The target is ClpS, the ATP-dependent Clp protease adaptor from Acuticoccus: MTTDTTATPELKTATKPKAERPKLHKVLLLNDDYTPREFVVRVLKAVFRIGGETAHTIMMTAHQKGACVVSVYPAQVAETKANEANAMAQDAGHPLQFTTEPEE

The starting binder is a nanobody: QVQLVETGGGLVQAGGSLRLSCAASGRTFSSYPMAWFRQAPGTEREFVALINPDGSAYYADSVKGRFVISRDNDKNMAYLQMNSLKSEDTAIYYCGAIPIRPRGRGVYEILKLYWGQGTQVTVSS

The predicted pose of the binder on its target:
Amino acid sequence: MTTDTTATPELKTATKPKAERPKLHKVLLLNDDYTPREFVVRVLKAVFRIGGETAHTIMMTAHQKGACVVSVYPAQVAETKANEANAMAQDAGHPLQFTTEPEE
Amino acid sequence: QVQLVETGGGLVQAGGSLRLSCAASGRTFSSYPMAWFRQAPGTEREFVALINPDGSAYYADSVKGRFVISRDNDKNMAYLQMNSLKSEDTAIYYCGAIPIRPRGRGVYEILKLYWGQGTQVTVSS
């Protein structure tokens, strides 16, 4: 796992060349048997701006298959979104979890 | 591309039954999960039932025990048998096809959602 281990205290605009392709990461929704389905859909809509039908389908797919891809972003954005979604779940007392991993 | 056409909707008395059909066109029907969603006026589209290619099925709590989803892969058909209908079941019912791709280790990705035009079910008291 090479997702940013961003302990770097002063991370500004990276010095990477402007032409370099940003590394893409998937955000994954992991199934759990306890989080209410309505709550999962609400998080998907609020954090990831996913339409209701797609959000329901992602939630059901994760429930049935174990995990479903939510969306793909540059690595830092993916981490930020996953952290935001996980914080919402934590604040509501649910075990719902989102993770990230490299696109390929 | 997949095209979906729902039939079998209509007016029925509470306690009655209806069977909805969904005809799918496309070469890969047998590999897609199929689903039914419904939408009552003023509400968001609500999940009703889903059936996997292997025949395993899942239901919303509100319909469990009353509705049965099934499929016929040879005819490219999905069905929703609706029993013990209630006024709350009144809605437009949409058939959906959900191509998904495995990404390994139990992770799946939704490629696209296909929806039919819907069929009206009205349950009168």
């Amino acid at each position: 796992m090479t997702t940013d281990t961003t302990a770097t205290p002063e991370l500004k605009t990276a010095t990477k060349p402007k032409a370099e392709r940003p590394k893409l990461h998937k955000v994954l929704l992991l199934n759990d048997d306890y989080t209410p389905r309505e709550f999962v859909v609400r998080v998907l809509k609020a954090v990831f701006r996913i339409g209701g039908e797609t959000a329901h389908t992602i939630m059901m797919t994760a429930h049935q298959k174990g995990a479903c891809v939510v969306s793909v972003y540059p690595a830092q954005v993916a981490e930020t979104k996953a952290n935001e979604a996980n914080a919402m779940a934590q604040d509501a007392g649910h075990p719902l979890q989102f993770t990230t991993e490299p696109e390929e | 591309q997949v095209q979906l056409v729902e039939t079998g909707g209509g007016l029925v008395q509470a306690g009655g039954s209806l069977r909805l059909s969904c005809a799918a066109s496309g070469r890969t029907f047998s590999s897609y999960p199929m689903a039914w969603f419904r939408q009552a006026p003023g509400t968001e589209r609500e999940f009703v039932a889903l059936i996997n290619p292997d025949g395993s099925a899942y239901y919303a709590d509100s319909v469990k025990g009353r509705f049965v989803i099934s499929r016929d892969n040879d005819k490219n058909m999905a069905y929703l048998q609706m029993n013990s209908l209630k006024s709350e079941d009144t809605a437009i019912y949409y058939c959906g096809a959900i191509p998904i791709r495995p990404r390994g280790r139990g992770v799946y990705e939704i490629l696209k959602l296909y929806w039919g035009q819907g069929t009206q079910v009205t349950v009168s008291s």

The site spans a helical surface, including target E53, T57, M60 and Q64, and a neighboring strand carrying A67, C68 and V69. The nanobody's CDR3 pairs with that strand through backbone hydrogen bonds and rests nonpolar side chains on the helix, while CDR2 and framework residues add contacts alongside. Numbering is sequential along each chain and follows no antibody scheme.

All structures and binding effects described here are computed predictions, not laboratory measurements. Each variant is built from and compared with the current lead, initially the starting nanobody.

## Variant 1: N52F, R103G, G106Y

Together, N52F in CDR2 and R103G and G106Y in CDR3 are predicted to diminish binding sharply. In the lead, binder N52 grazes target Q64 and K65, R103 forms a salt bridge with target E103, and G106 pairs with the target's A67 backbone. The variant yields no reliable complex, and no single mutation can be blamed.

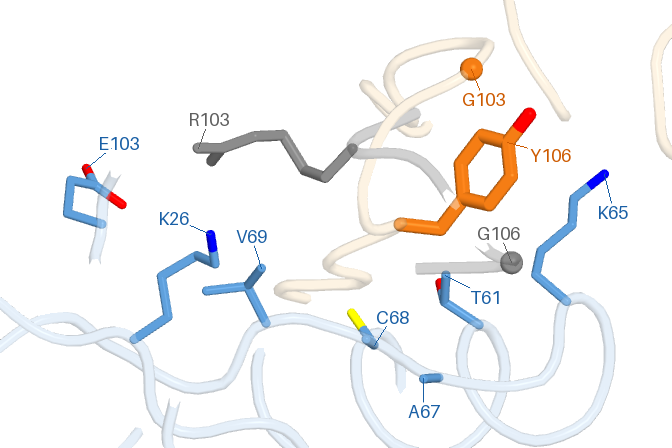
G106Y and R103G are overlaid on the lead's pose near target K26, A67 and E103, with old side chains gray, new ones orange and target residues blue. Here and below, any dashes link polar atoms that lie close in one sampled model; the discussion ignores those that don't recur across predictions.

## Variant 2: I98S, G106T, Y108I

The CDR3 mutations I98S, G106T and Y108I greatly diminish predicted binding. Binder I98 normally rests on target T57, while G106 and Y108 pair with the target strand. Lost packing or crowding by branched side chains could matter, but the new pose is too uncertain to tell.

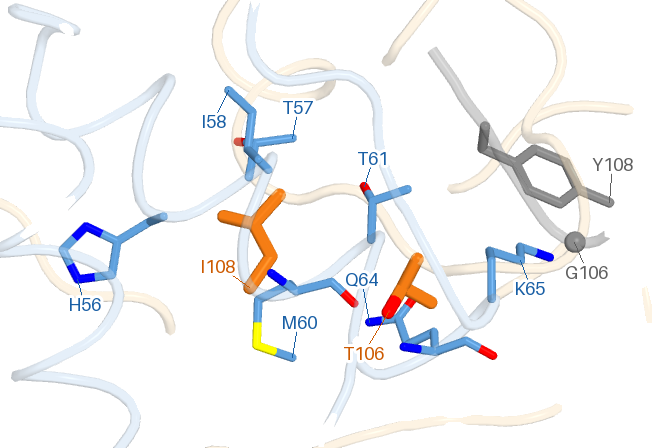
Y108I and G106T are overlaid on the lead's pose near target T61, Q64 and K65.

## Variant 3: L113V

L113V alone is predicted to diminish binding severely. This CDR3 leucine lies against target E53, T54 and T57, and with valine no dependable pose emerges. Valine is also nonpolar but shorter, so it may fail to reach the helix.

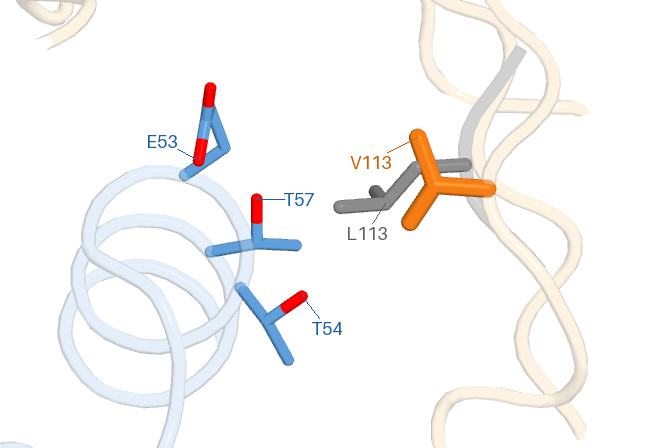
L113V is shown beside target E53, T54 and T57.

## Variant 4: Y58L

With Y58L in CDR2, predicted binding is essentially unchanged, and the mutation is not kept. Leucine retains tyrosine's contact with target Q64 and adds target M60, while binder V107 loses its packing against target A67. The gain and loss may cancel.

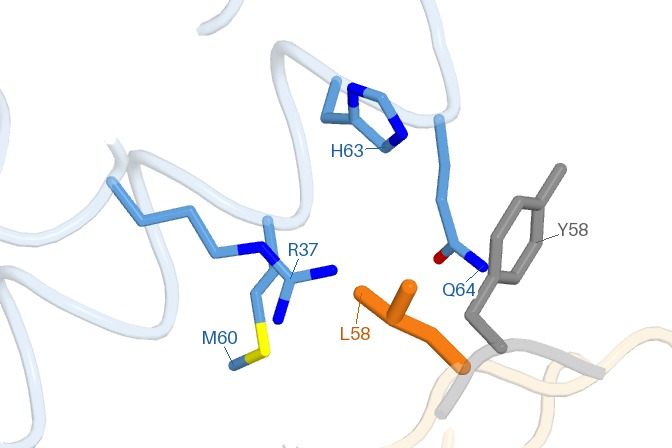
Y58L appears with target R37, M60, H63 and Q64.

## Variant 5: I110T

Binding is predicted to diminish steeply with I110T. This CDR3 isoleucine nestles among target T57, I58 and C68, where helix meets strand. The variant cannot be placed reliably, plausibly because a smaller, polar side chain fills that largely nonpolar space poorly.

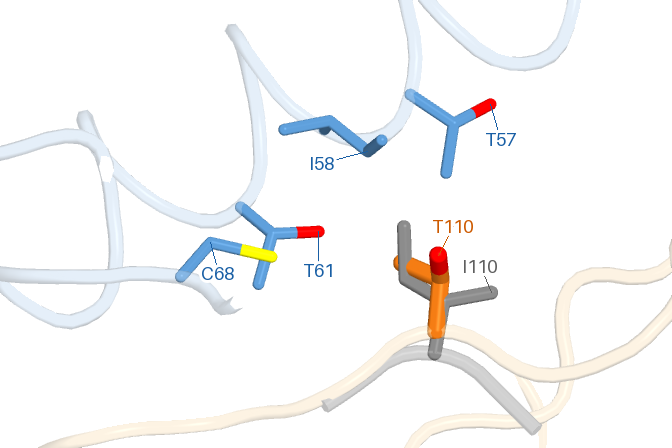
I110T is shown among target T57, I58, T61 and C68.

## Variant 6: L113N

L113N is predicted to diminish binding greatly. Leucine's packing against target E53, T54 and T57 gives way to an uncertain pose. Asparagine is similar in shape but polar, which, taken with the valine result, suggests that both reach and hydrophobicity matter.

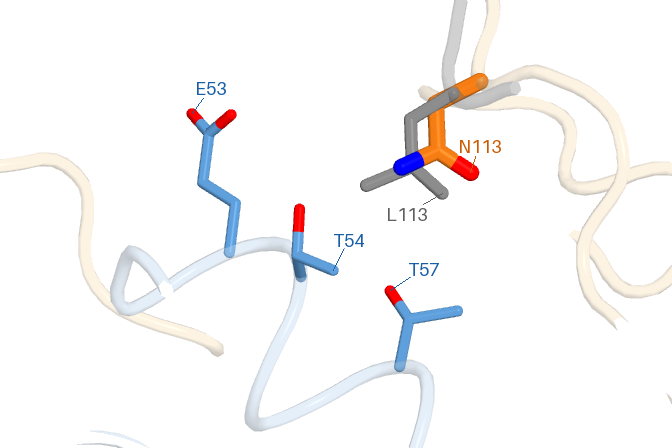
L113N appears next to target E53, T54 and T57.

## Variant 7: R103K, V107F, L113G

Combining R103K, V107F and L113G sharply diminishes modelled binding, leaving no credible pose. Lysine preserves the charge facing target E103, phenylalanine adds bulk where valine meets target L28 and A67, and glycine removes the leucine from the helix contact. Earlier variants make L113G a suspect, though its effect is not isolated.

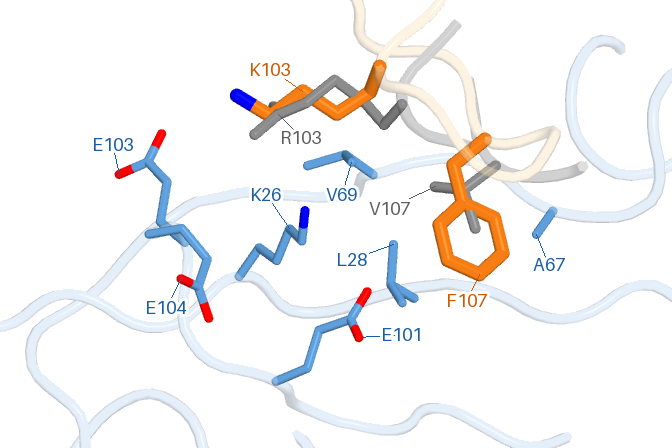
V107F and R103K are shown near target K26, L28, A67 and E103.

## Variant 8: R103W

R103W is predicted to diminish binding. Arginine forms a salt bridge with target E103 and hydrogen-bonds to its backbone, at the cost of sitting near positively charged target K26. Tryptophan instead lies against K26, which apparently does not repay the lost polar interactions.

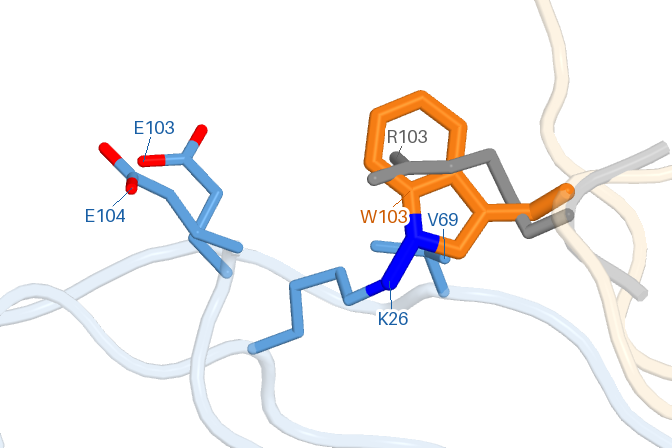
R103W appears with target K26, V69, E103 and E104.

## Variant 9: R103Y

At the same position, R103Y diminishes predicted binding drastically. Tyrosine cannot reproduce the salt bridge to target E103, and no trustworthy pose shows what it does instead. Neither aromatic ring tested seems to suit this spot.

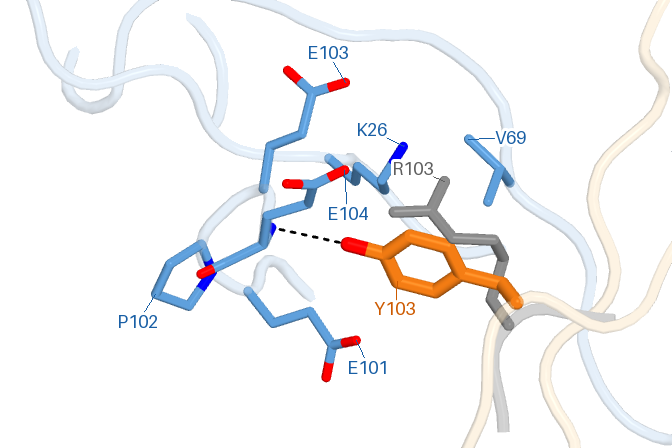
R103Y is shown near target K26, V69, E101 and E103.

## Variant 10: Y108L

Y108L is predicted to diminish binding heavily. Tyrosine leans on target K65 while its backbone pairs with target A67 and V69. Leucine could offer the same backbone bonds, yet no reliable complex results, suggesting that the ring helps hold this segment in place.

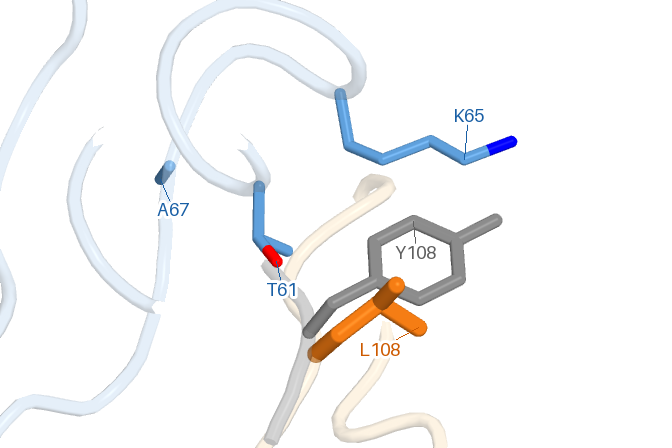
Y108L appears beside target T61, K65 and A67.

## Variant 11: I100L

I100L in CDR3 is predicted to boost binding, and this variant becomes the current lead. Isoleucine only brushes target K65, whereas leucine settles against target T61. Moving the branch point outward seems to improve the fit without changing size or polarity.

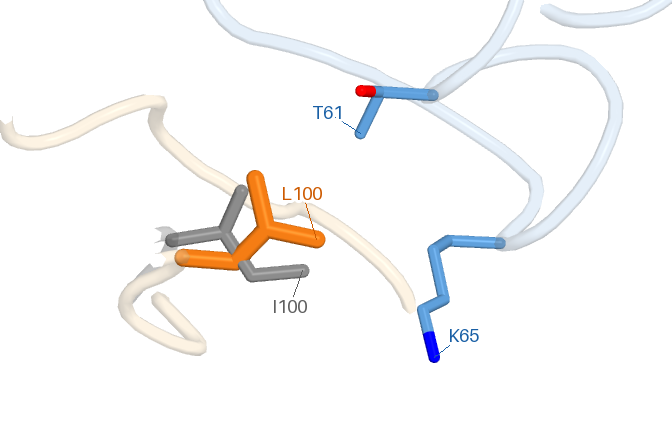
I100L is shown with target T61 and K65.

## Variant 12: N52S, I98A, R103L

Jointly, N52S, I98A and R103L boost predicted binding, and all three enter the current lead. Serine gives up asparagine's hydrogen bond to target Q64, and alanine largely withdraws from target T57. Leucine trades the salt bridge with target E103 for packing against target K26, removing a like-charge encounter. That relief may help, but the credit cannot be divided among the mutations.

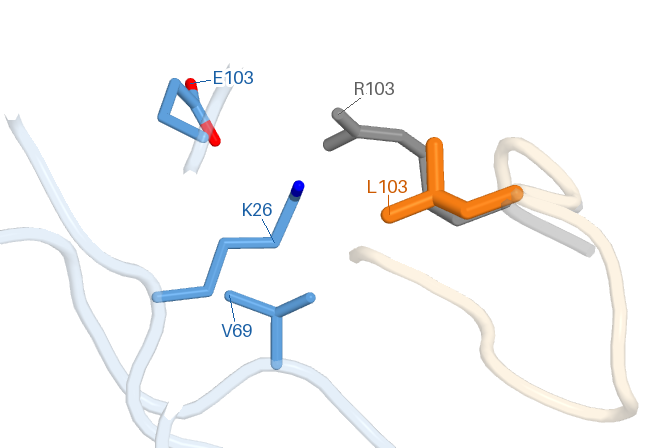
R103L appears near target K26, V69 and E103.

## Variant 13: S56R

S56R in CDR2 leaves predicted binding about level and is not retained. Both serine and arginine only skim target Q64, so the added length and charge seem to find no partner.

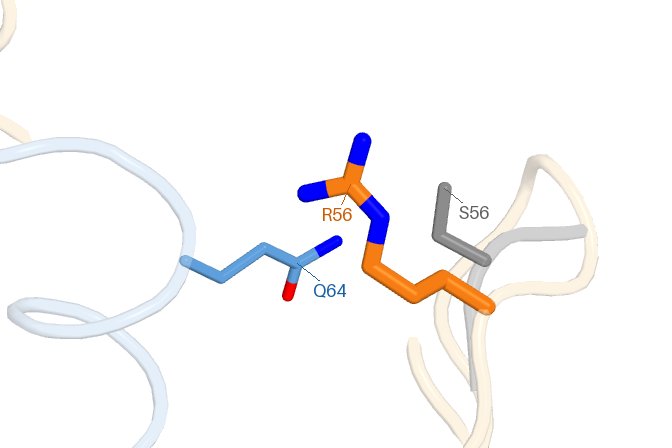
S56R is shown beside target Q64.

## Variant 14: R105P

Predicted binding holds steady with R105P in CDR3, so the lead stands. Proline loses arginine's salt bridge to target E101. Elsewhere, binder F37 gains target G52, and binder Y58 exchanges target H63 for H56 and M59. These shifts may compensate, or the bridge may contribute little.

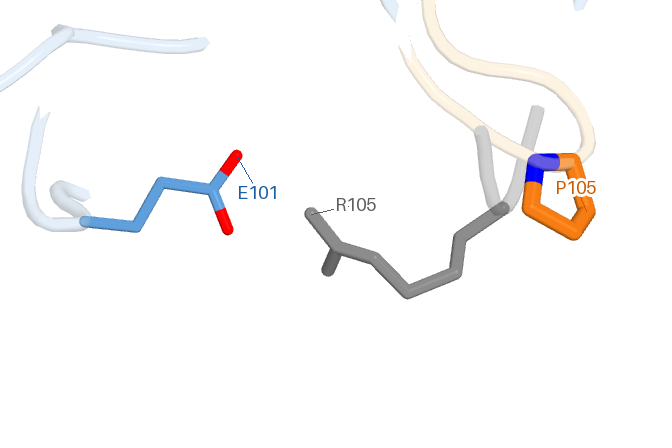
R105P appears with target E101.

## Variant 15: G106N

G106N is predicted to boost binding and joins the current lead. The backbone hydrogen bond to target A67 persists, while binder Y58 shifts from target H63 to H56 and M59. That shift also accompanies the neutral R105P, so contacts alone do not explain the gain. Asparagine may make the loop less flexible.

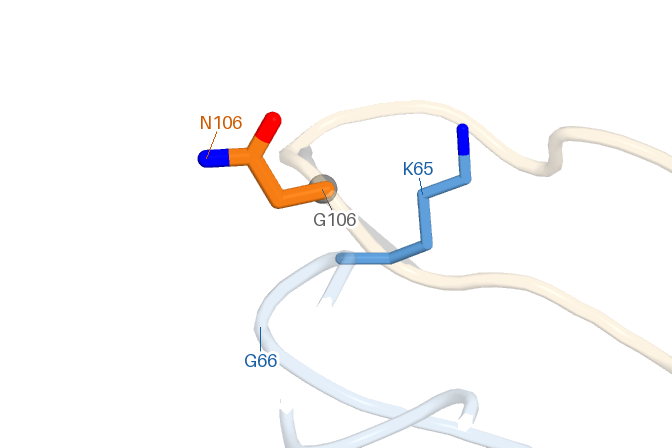
G106N is shown near target K65 and G66.

## Variant 16: N106R

N106R diminishes predicted binding, so asparagine stays. The backbone bond to target A67 again survives. Binder Y58 loses target H56 and M59, while binder F37 gains H56 and binder R45 forms a salt bridge with target E53. Repulsion between the new arginine and nearby target K65 is one possible cause.

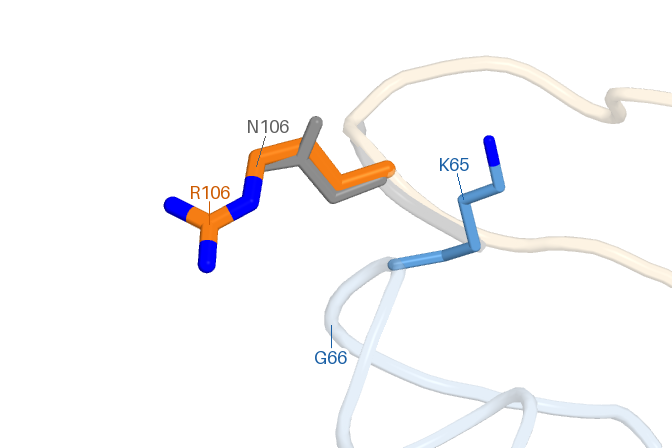
N106R appears near target K65 and G66.

## Variant 17: P33N

In CDR1, P33N is predicted to diminish binding sharply. Proline scarcely reaches target T61, whereas asparagine hydrogen-bonds to it. The added bond does not account for the loss, which may reflect proline's role in shaping the loop.

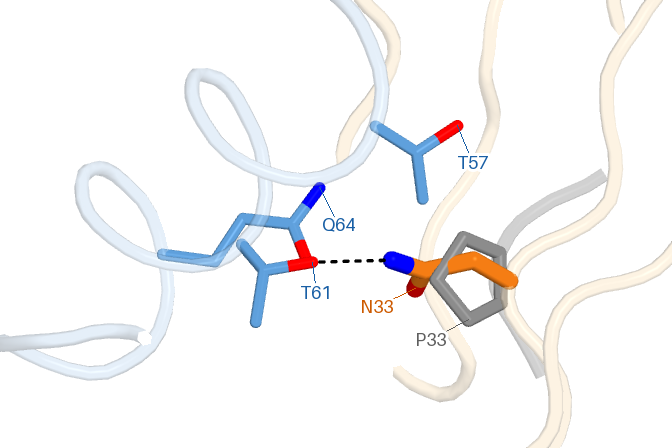
P33N is shown with target T57, T61 and Q64.

## Variant 18: L50I, E109G, L113R

The set L50I, E109G and L113R greatly diminishes predicted binding. In CDR2, isoleucine keeps target M60 and adds H56. Glycine largely releases target V69, and arginine replaces packing against target E53 and T54 with a hydrogen bond to T54. Binder S52 and Y58 also lose contacts, and binder L103 moves from target K26 to V69. Losing L113 may again be costly, but any of the mutations could contribute.

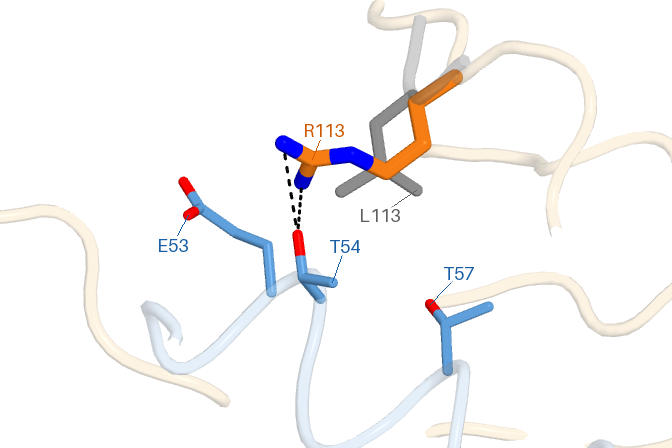
L113R appears beside target E53, T54 and T57.

## What ClpS wants from a binder

The best design carries N52S, I98A, I100L, R103L and G106N, and is predicted to bind far better than the start: QVQLVETGGGLVQAGGSLRLSCAASGRTFSSYPMAWFRQAPGTEREFVALISPDGSAYYADSVKGRFVISRDNDKNMAYLQMNSLKSEDTAIYYCGAAPLRPLGRNVYEILKLYWGQGTQVTVSS

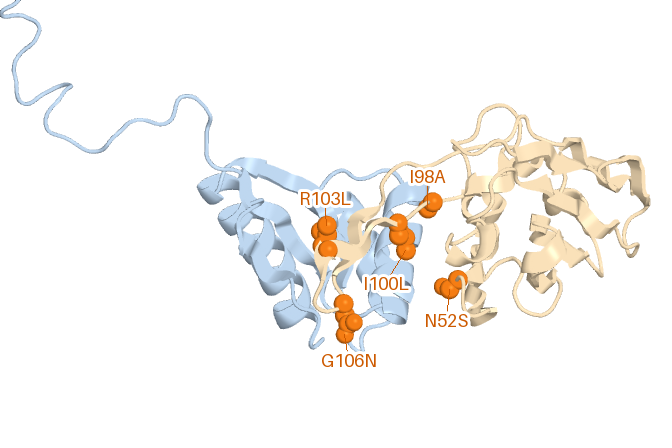
The final complex shows the target in pale blue and the binder in pale orange, with mutated side chains as orange spheres.

The predictions favor a CDR3 that pairs with the target strand through the backbones of binder N106 and Y108, with the tyrosine ring against target K65. They favor closely fitting aliphatic side chains around it: binder L100 on target T61, V107 on target L28 and A67, I110 between helix and strand, and L113 on target E53 and T54. Binder L103 suits target K26, at least alongside S52 and A98. In CDR2, L50 and Y58 cover target M60, with leucine also tolerated at binder position 58 in the starting design.

The predictions disfavor shorter or polar replacements for binder I110 and L113, tryptophan or tyrosine at 103, arginine in place of N106, leucine at 108 and asparagine at 33. Overall, they reward nonpolar fit more consistently than added hydrogen bonds or salt bridges.